Interviewer: The target is a ParE-like toxin of a type II ParDE toxin-antitoxin system from Sphingobacterium: MAYTLKLLKRAEDELHHSCEWYDSQKRGLARQFLKELDLQFKFIVKNPELYQIQGQGNLRFSPLKKFPFVVIYWFDEGMKIIYVVSIFHTSREPII

The starting nanobody, numbered sequentially along its chain, is: EVQLVESGGGLVQAGGSLRLSCVASGIIFTFLKSAWYRQPPGNERDWVATIRRGKANYADSVKGRFTVSRDNAKNTLYLQMNSLEPEDTATYYCWDKLRDIWGQGTLVTVSS

This is the structural model for those sequences.
Amino acid sequence: MAYTLKLLKRAEDELHHSCEWYDSQKRGLARQFLKELDLQFKFIVKNPELYQIQGQGNLRFSPLKKFPFVVIYWFDEGMKIIYVVSIFHTSREPII
Amino acid sequence: EVQLVESGGGLVQAGGSLRLSCVASGIIFTFLKSAWYRQPPGNERDWVATIRRGKANYADSVKGRFTVSRDNAKNTLYLQMNSLEPEDTATYYCWDKLRDIWGQGTLVTVSS
Repeated sequence: MAYTLKLLKRAEDELHHSCEWYDSQKRGLARQFLKELDLQFKFIVKNPELYQIQGQGNLRFSPLKKFPFVVIYWFDEGMKIIYVVSIFHTSREPII
Repeated sequence: EVQLVESGGGLVQAGGSLRLSCVASGIIFTFLKSAWYRQPPGNERDWVATIRRGKANYADSVKGRFTVSRDNAKNTLYLQMNSLEPEDTATYYCWDKLRDIWGQGTLVTVSS
């Protein structure tokens, strides 16, 4: 399976904001966040159907272990594309 | 693992133009806070340009001649170099600050 993962605009903006915030808090923290996020993306690409569907639009929720974030995505099996809608901070109210 | 690969370098006459590319490979990637640096032969690596969320800053020596841009769909960072001068001769590197990774570099030679 050769899925391509794409960040939609909201997810990209959220990623930038979170990385800037972590970078401002402690040296190396943004890098640790990105490392875990990159690993989570790799896992999602290999197993897009593994996480249960929640909410509207066939959205799936893949939580990070060490950071309070959830990767919210859906995928198109026909086109082999995973769409990341949000990289959501779990202490905030869901937008979707 | 994310890797950065520069391309587009080569030999060009003074006054000419080149466009360098930096492609992120492996895992899906976005350029969050990125820069171009250059290392002239026998010299230290010098800052050229920084881009952060679509806003760019340039070293005085390249301002007005170089433009950095980003294509999200291709996970590619670009450096458009115009009005090239022999002093621009260097190996050009892209850098992603947040991941602290560098590409391997692409050589630009500007001849008189």

Designer: All structures and binding outcomes here are computed predictions, not laboratory measurements.

Interviewer: What happens in the first trial, L32G+R99K?

Designer: Predicted binding is far weaker. The binder's L32, in CDR1, rests against target H16 and C19, while R99, in CDR3, touches target L34 and forms a salt bridge with D38. The variant has no reliable pose to explain the loss, but glycine removes a hydrophobic side chain, whereas lysine keeps the charge.

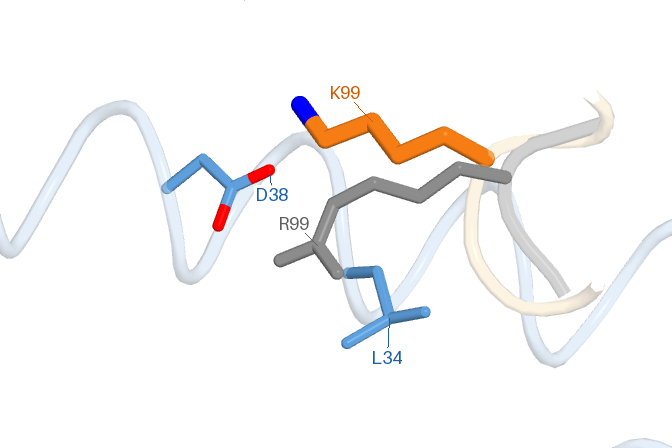
R99K overlaid on the earlier pose near target L34 and D38, with the old side chain gray, the new one orange and target residues blue. The close-ups each come from a single predicted structure, whose polar contacts are dashed; the discussion ignores those that don't recur across predictions.

Interviewer: What about T30S+R53K?

Designer: Predicted affinity is essentially unchanged. In CDR1, serine hydrogen-bonds to target H16, which threonine only grazes. In CDR2, lysine keeps arginine's contact with target E20 but loses H16. The starting design stays.

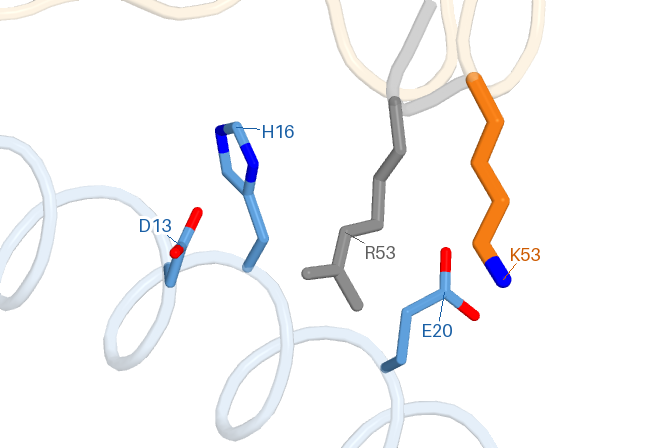
R53K beside target D13, H16 and E20.

Interviewer: And I27M+L98I?

Designer: They perform about the same in silico. Methionine in CDR1 keeps target F41 and K42 and adds V45. Isoleucine in CDR3 keeps target D23 and L34, trading C19 for A30. These hydrophobic swaps seem tolerated, but neither is kept.

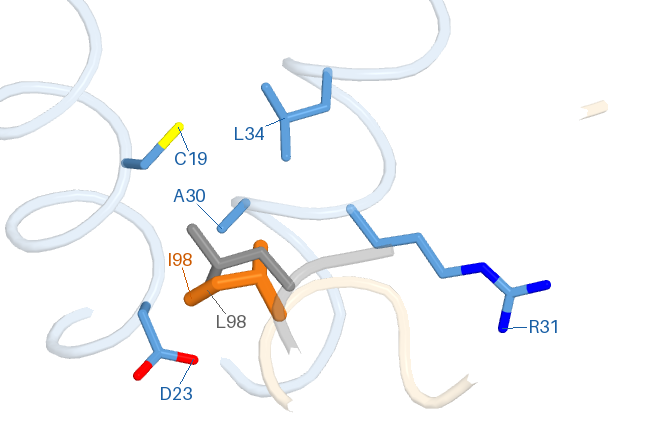
L98I among target C19, D23, A30, R31 and L34.

Interviewer: How does I28D+D100S fare?

Designer: It is a large predicted loss, with no dependable pose. The binder's I28, in CDR1, lies against target L5 and F41, a greasy patch that should suit aspartate poorly. Serine in CDR3 also cannot make D100's salt bridge with target R31.

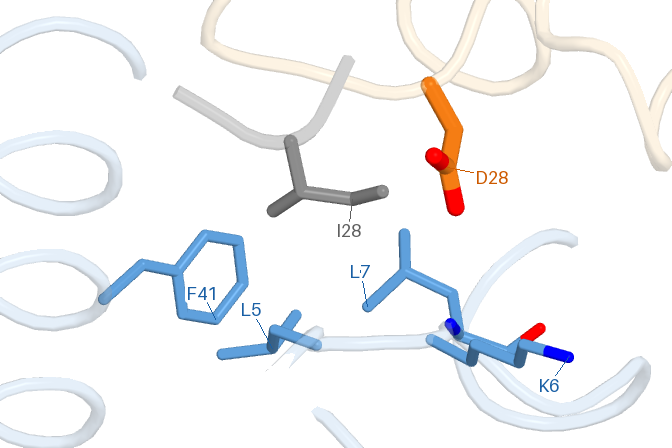
I28D overlaid on the earlier pose near target L5, L7 and F41.

Interviewer: What does L32M+D100H do?

Designer: Predicted binding holds level, so neither is adopted. Methionine, still hydrophobic, keeps target H16 and C19 and adds E20. Histidine replaces the salt bridge to target R31 with simple contact. Elsewhere, binder T30 gains target H16, R53 loses it, and N72 loses its hydrogen bond to target E12.

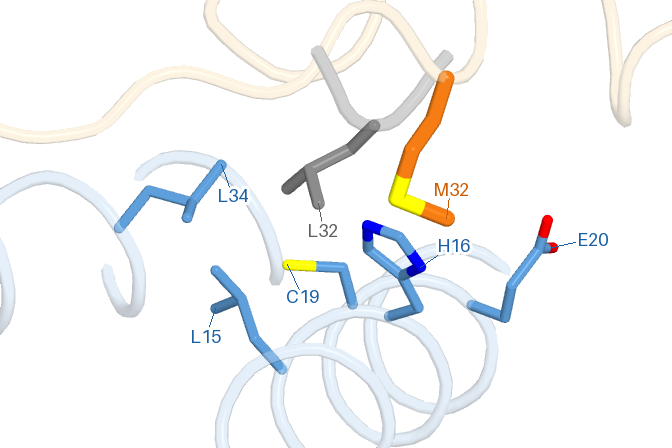
L32M near target H16, C19 and E20.

Interviewer: And T30S+D100S?

Designer: Again predicted affinity hardly moves, and the start remains the best design so far. This time S30 finds no lasting contact, while S100 leans on target R31 without a salt bridge. That bridge looks dispensable, which points to I28D as the likelier cause of the earlier loss.

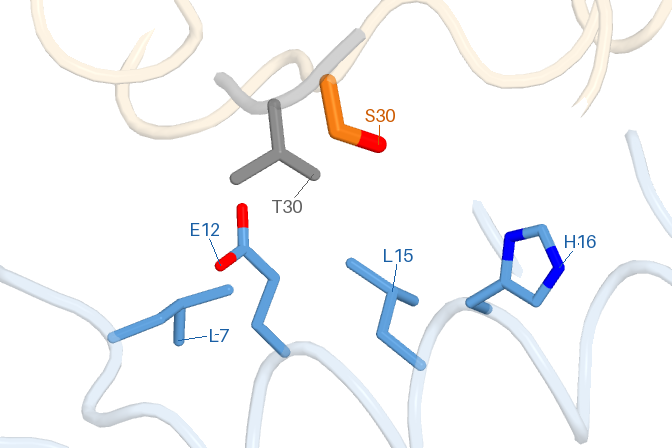
T30S near target L7, E12, L15 and H16.

Interviewer: What comes of T30G+R99W?

Designer: The pair is predicted to strengthen binding, and both carry forward. Tryptophan gives up the salt bridge to target D38, but lies against R31, L34 and K35, with a backbone hydrogen bond to R31. Its broad ring plausibly suits leucine and the long carbon stems of the basic residues. G30 only brushes target H16. The pose also shifts, adding backbone hydrogen bonds from binder G26 to target K42 and binder I28 to target D38, so neither mutation gets sole credit.

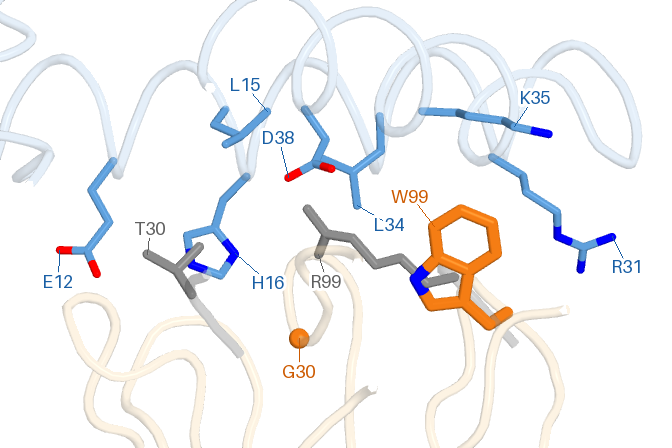
R99W and T30G with target H16, R31, L34, K35 and D38.

Interviewer: What about I27G+F31Y on that design?

Designer: Predicted affinity rises, making this the best design so far. In CDR1, tyrosine keeps phenylalanine's contacts with target L15, H16, C19 and L34, loses L7 and a backbone hydrogen bond to H16, and gains a hydrogen bond to E12. That may outweigh glycine's loss of packing against target K35 and D38, and of binder I28's bond to D38.

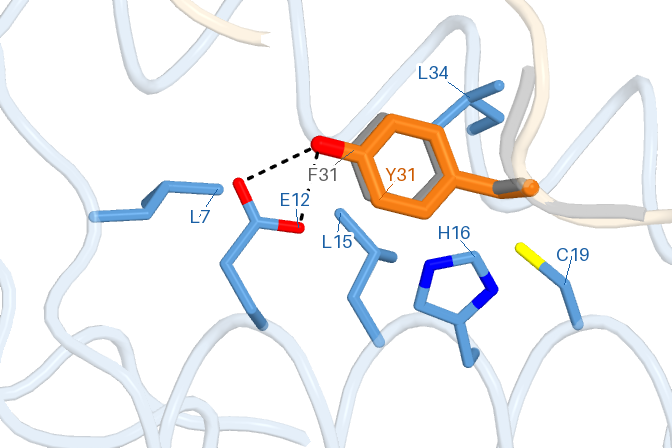
F31Y among target E12, L15, H16, C19 and L34.

Interviewer: And Y31F+L98Y?

Designer: This is a predicted gain, and both are kept. Tyrosine in CDR3 retains leucine's contacts with target C19 and A30, drops L34, adds E20 and D23, and makes a backbone-to-backbone hydrogen bond with R31. A ring with a polar tip may suit this mixed surface. The pose shifts again: binder F31 has no lasting contact, I28 regains its bond to target D38, and F29 meets target F41. The gain could reflect that whole rearrangement.

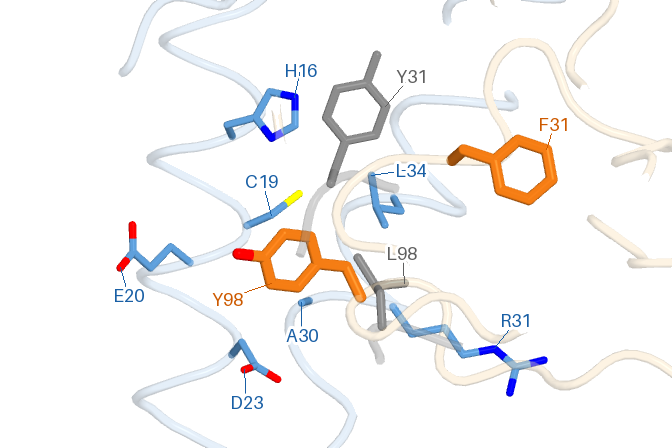
L98Y and Y31F with target C19, E20, D23, A30 and R31.

Interviewer: How does L32G+R53I compare?

Designer: It underperforms badly in silico. The binder's L32 now sits against target L15, H16 and L34, and glycine leaves only a faint touch on H16. Isoleucine keeps H16 but loses R53's salt bridge to target D13, and binder Y98 loses its backbone bond. Both L32G variants fare very poorly, suggesting that this position needs bulk.

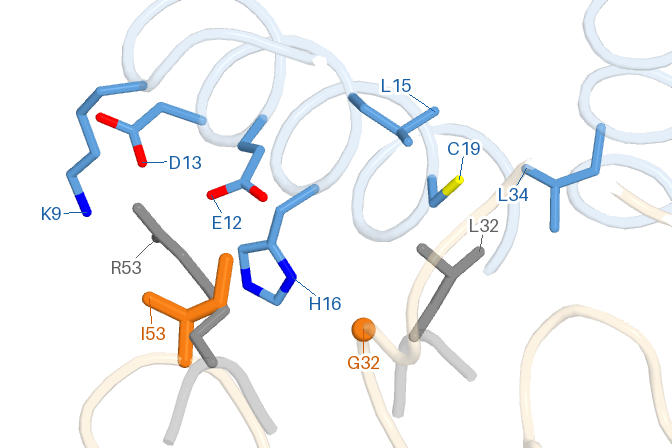
R53I and L32G near target D13, L15, H16 and L34.

Interviewer: What about G26S+Y98F?

Designer: Predicted affinity falls sharply, and no trustworthy pose emerges. Serine may restrict the CDR1 backbone where G26 bonds to target K42, while phenylalanine removes the hydroxyl from a ring beside target E20 and D23. Either could matter.

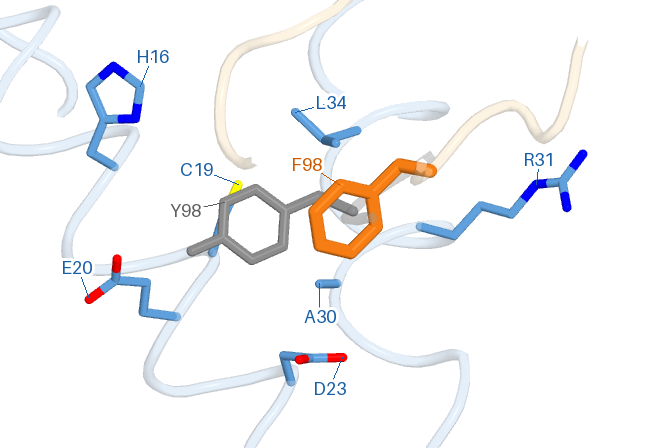
Y98F near target C19, E20, D23 and A30.

Interviewer: And K97N+D100L?

Designer: Predicted binding is weaker. The binder's K97, in CDR3, forms a salt bridge with target D23, which the shorter, neutral asparagine scarcely reaches. Leucine adds contact with target R27 and R31, apparently too little to compensate, and binder W99 loses touch with target D38.

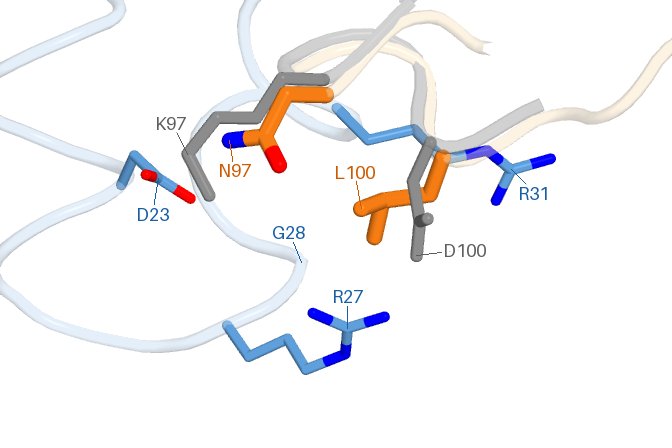
D100L and K97N with target D23, R27 and R31.

Interviewer: What does F29Y+K97N give?

Designer: A predicted loss, so neither is kept. In CDR1, the ring leaves target F41 for L7 and L15 and hydrogen-bonds to E12. Binder R53 switches its salt bridge from target D13 to E20, and framework R70 gains one with E12. But N97 again forfeits the bridge to target D23, the likely cost in both K97N variants.

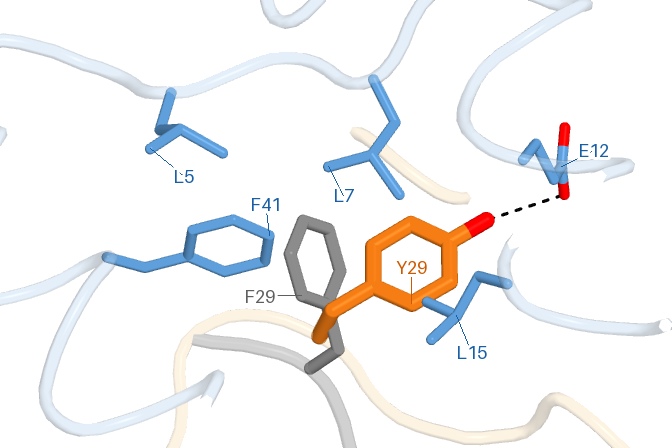
F29Y near target L7, E12, L15 and F41.

Interviewer: And G27I+F29Y?

Designer: This outperforms in silico and becomes the best design so far. Y29 again lies against target L7 and L15 and bonds to E12, now with binder K97 intact. The restored I27 rests on target D38. Binder R53 moves away from the like-charged target K9 to pair with E20, while R70 and N72 engage target E12. Tyrosine seems to suit a hydrophobic patch with an acidic rim, though isoleucine may share the credit.

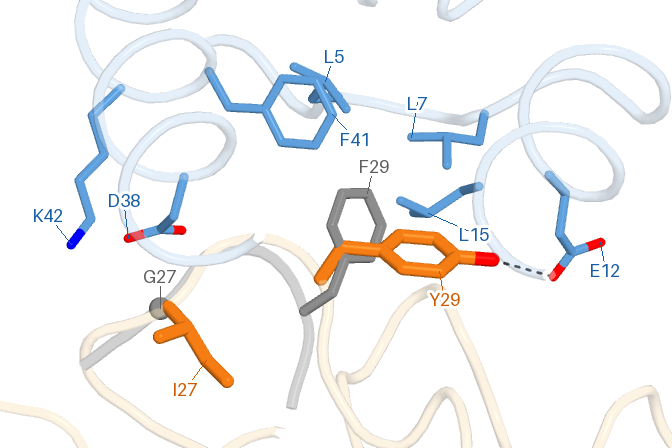
F29Y and G27I with target L7, E12, L15 and D38.

Interviewer: What follows from Y29R+R53G?

Designer: They are predicted to weaken binding greatly. Arginine only skims target L7, losing tyrosine's contact with L15 and its bond to E12. Glycine removes the salt bridge to target E20, and binder L32 loses target L34. The cost can't be divided between the two mutations.

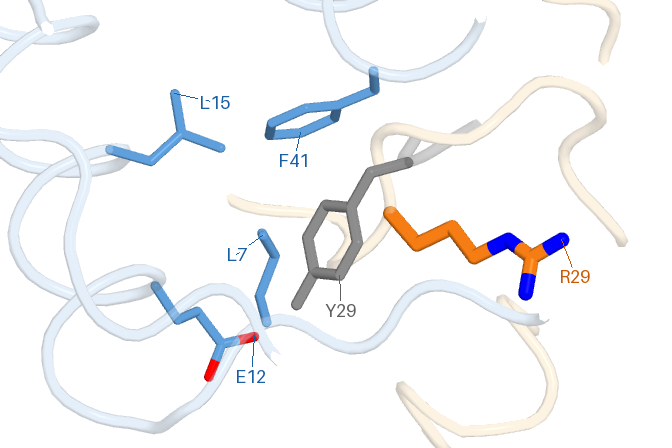
Y29R near target L7, E12 and L15.

Interviewer: How about L32K+D100T?

Designer: The predicted loss is large. Lysine keeps target H16 but loses L15 and L34, probably because a charge is unwelcome between leucines. Binder R70's salt bridge and Y98's contact with target L34 also go. D100 has no stable contact here and threonine just grazes target R31, so L32K is the likelier cause.

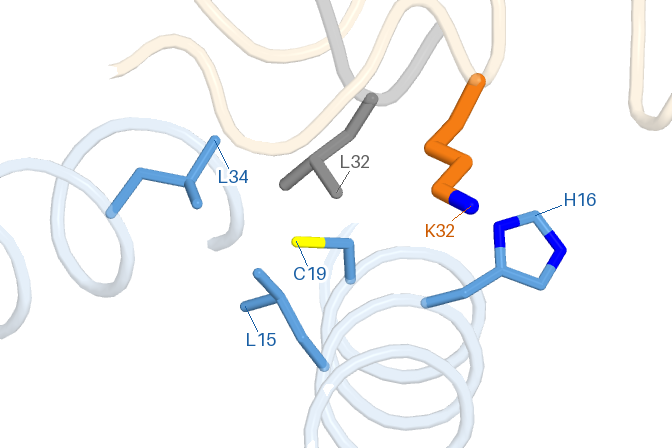
L32K among target L15, H16, C19 and L34.

Interviewer: And L32H+R53Q?

Designer: Predicted affinity falls. Histidine keeps target L15 and L34 but loses H16, and is more polar than leucine. Glutamine trades the salt bridge with target E20 for hydrogen bonds to D13 and H16. Either change may account for the drop.

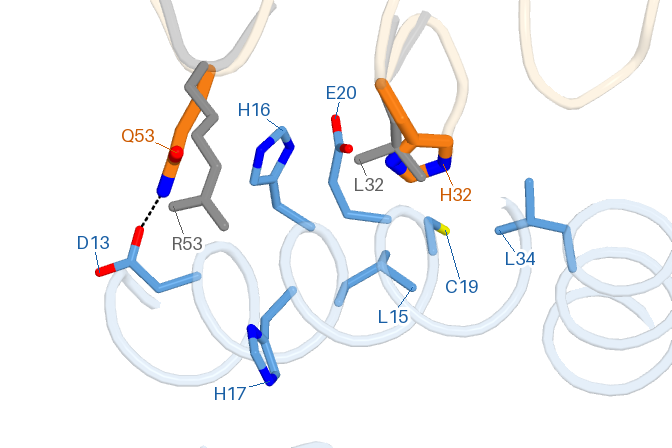
L32H and R53Q with target D13, L15, H16, E20 and L34.

Interviewer: Which design is best overall?

Designer: The one from the G27I+F29Y trial, with far stronger predicted binding than the start and a confidently modelled interface. Positions 27 and 31 are back to their original residues, leaving F29Y+T30G+L98Y+R99W: EVQLVESGGGLVQAGGSLRLSCVASGIIYGFLKSAWYRQPPGNERDWVATIRRGKANYADSVKGRFTVSRDNAKNTLYLQMNSLEPEDTATYYCWDKYWDIWGQGTLVTVSS

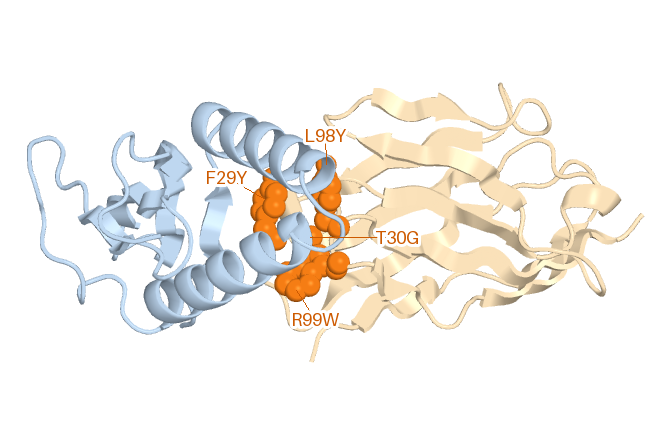
The final complex, with the target pale blue, the binder pale orange and side chains that differ from the start as orange spheres.

Interviewer: What does this target want from a binder?

Designer: The predictions favor hydrophobic and aromatic side chains along its helices and neighboring strand. In CDR1, binder I28 covers target L5 and F41, Y29 covers L7 and L15 while bonding to E12, and L32 meets L15, H16 and L34. Binder G26 and I28 add backbone hydrogen bonds to target K42 and D38. In CDR3, Y98 spans target C19, D23, A30 and L34, and W99 lies across L34, K35 and D38.

Around that core, they favor positive charges facing the target's acids: binder R52 and R53 with E20, R70 with E12, and K97 with D23. Binder positions 27, 30 and 100 look more forgiving.

They disfavor a charge at binder position 28 or 29, a tiny or polar residue at 32, loss of the positive charge at 53 or 97, and the pair G26S+Y98F. Since mutations always come in pairs, each single-position preference remains an inference.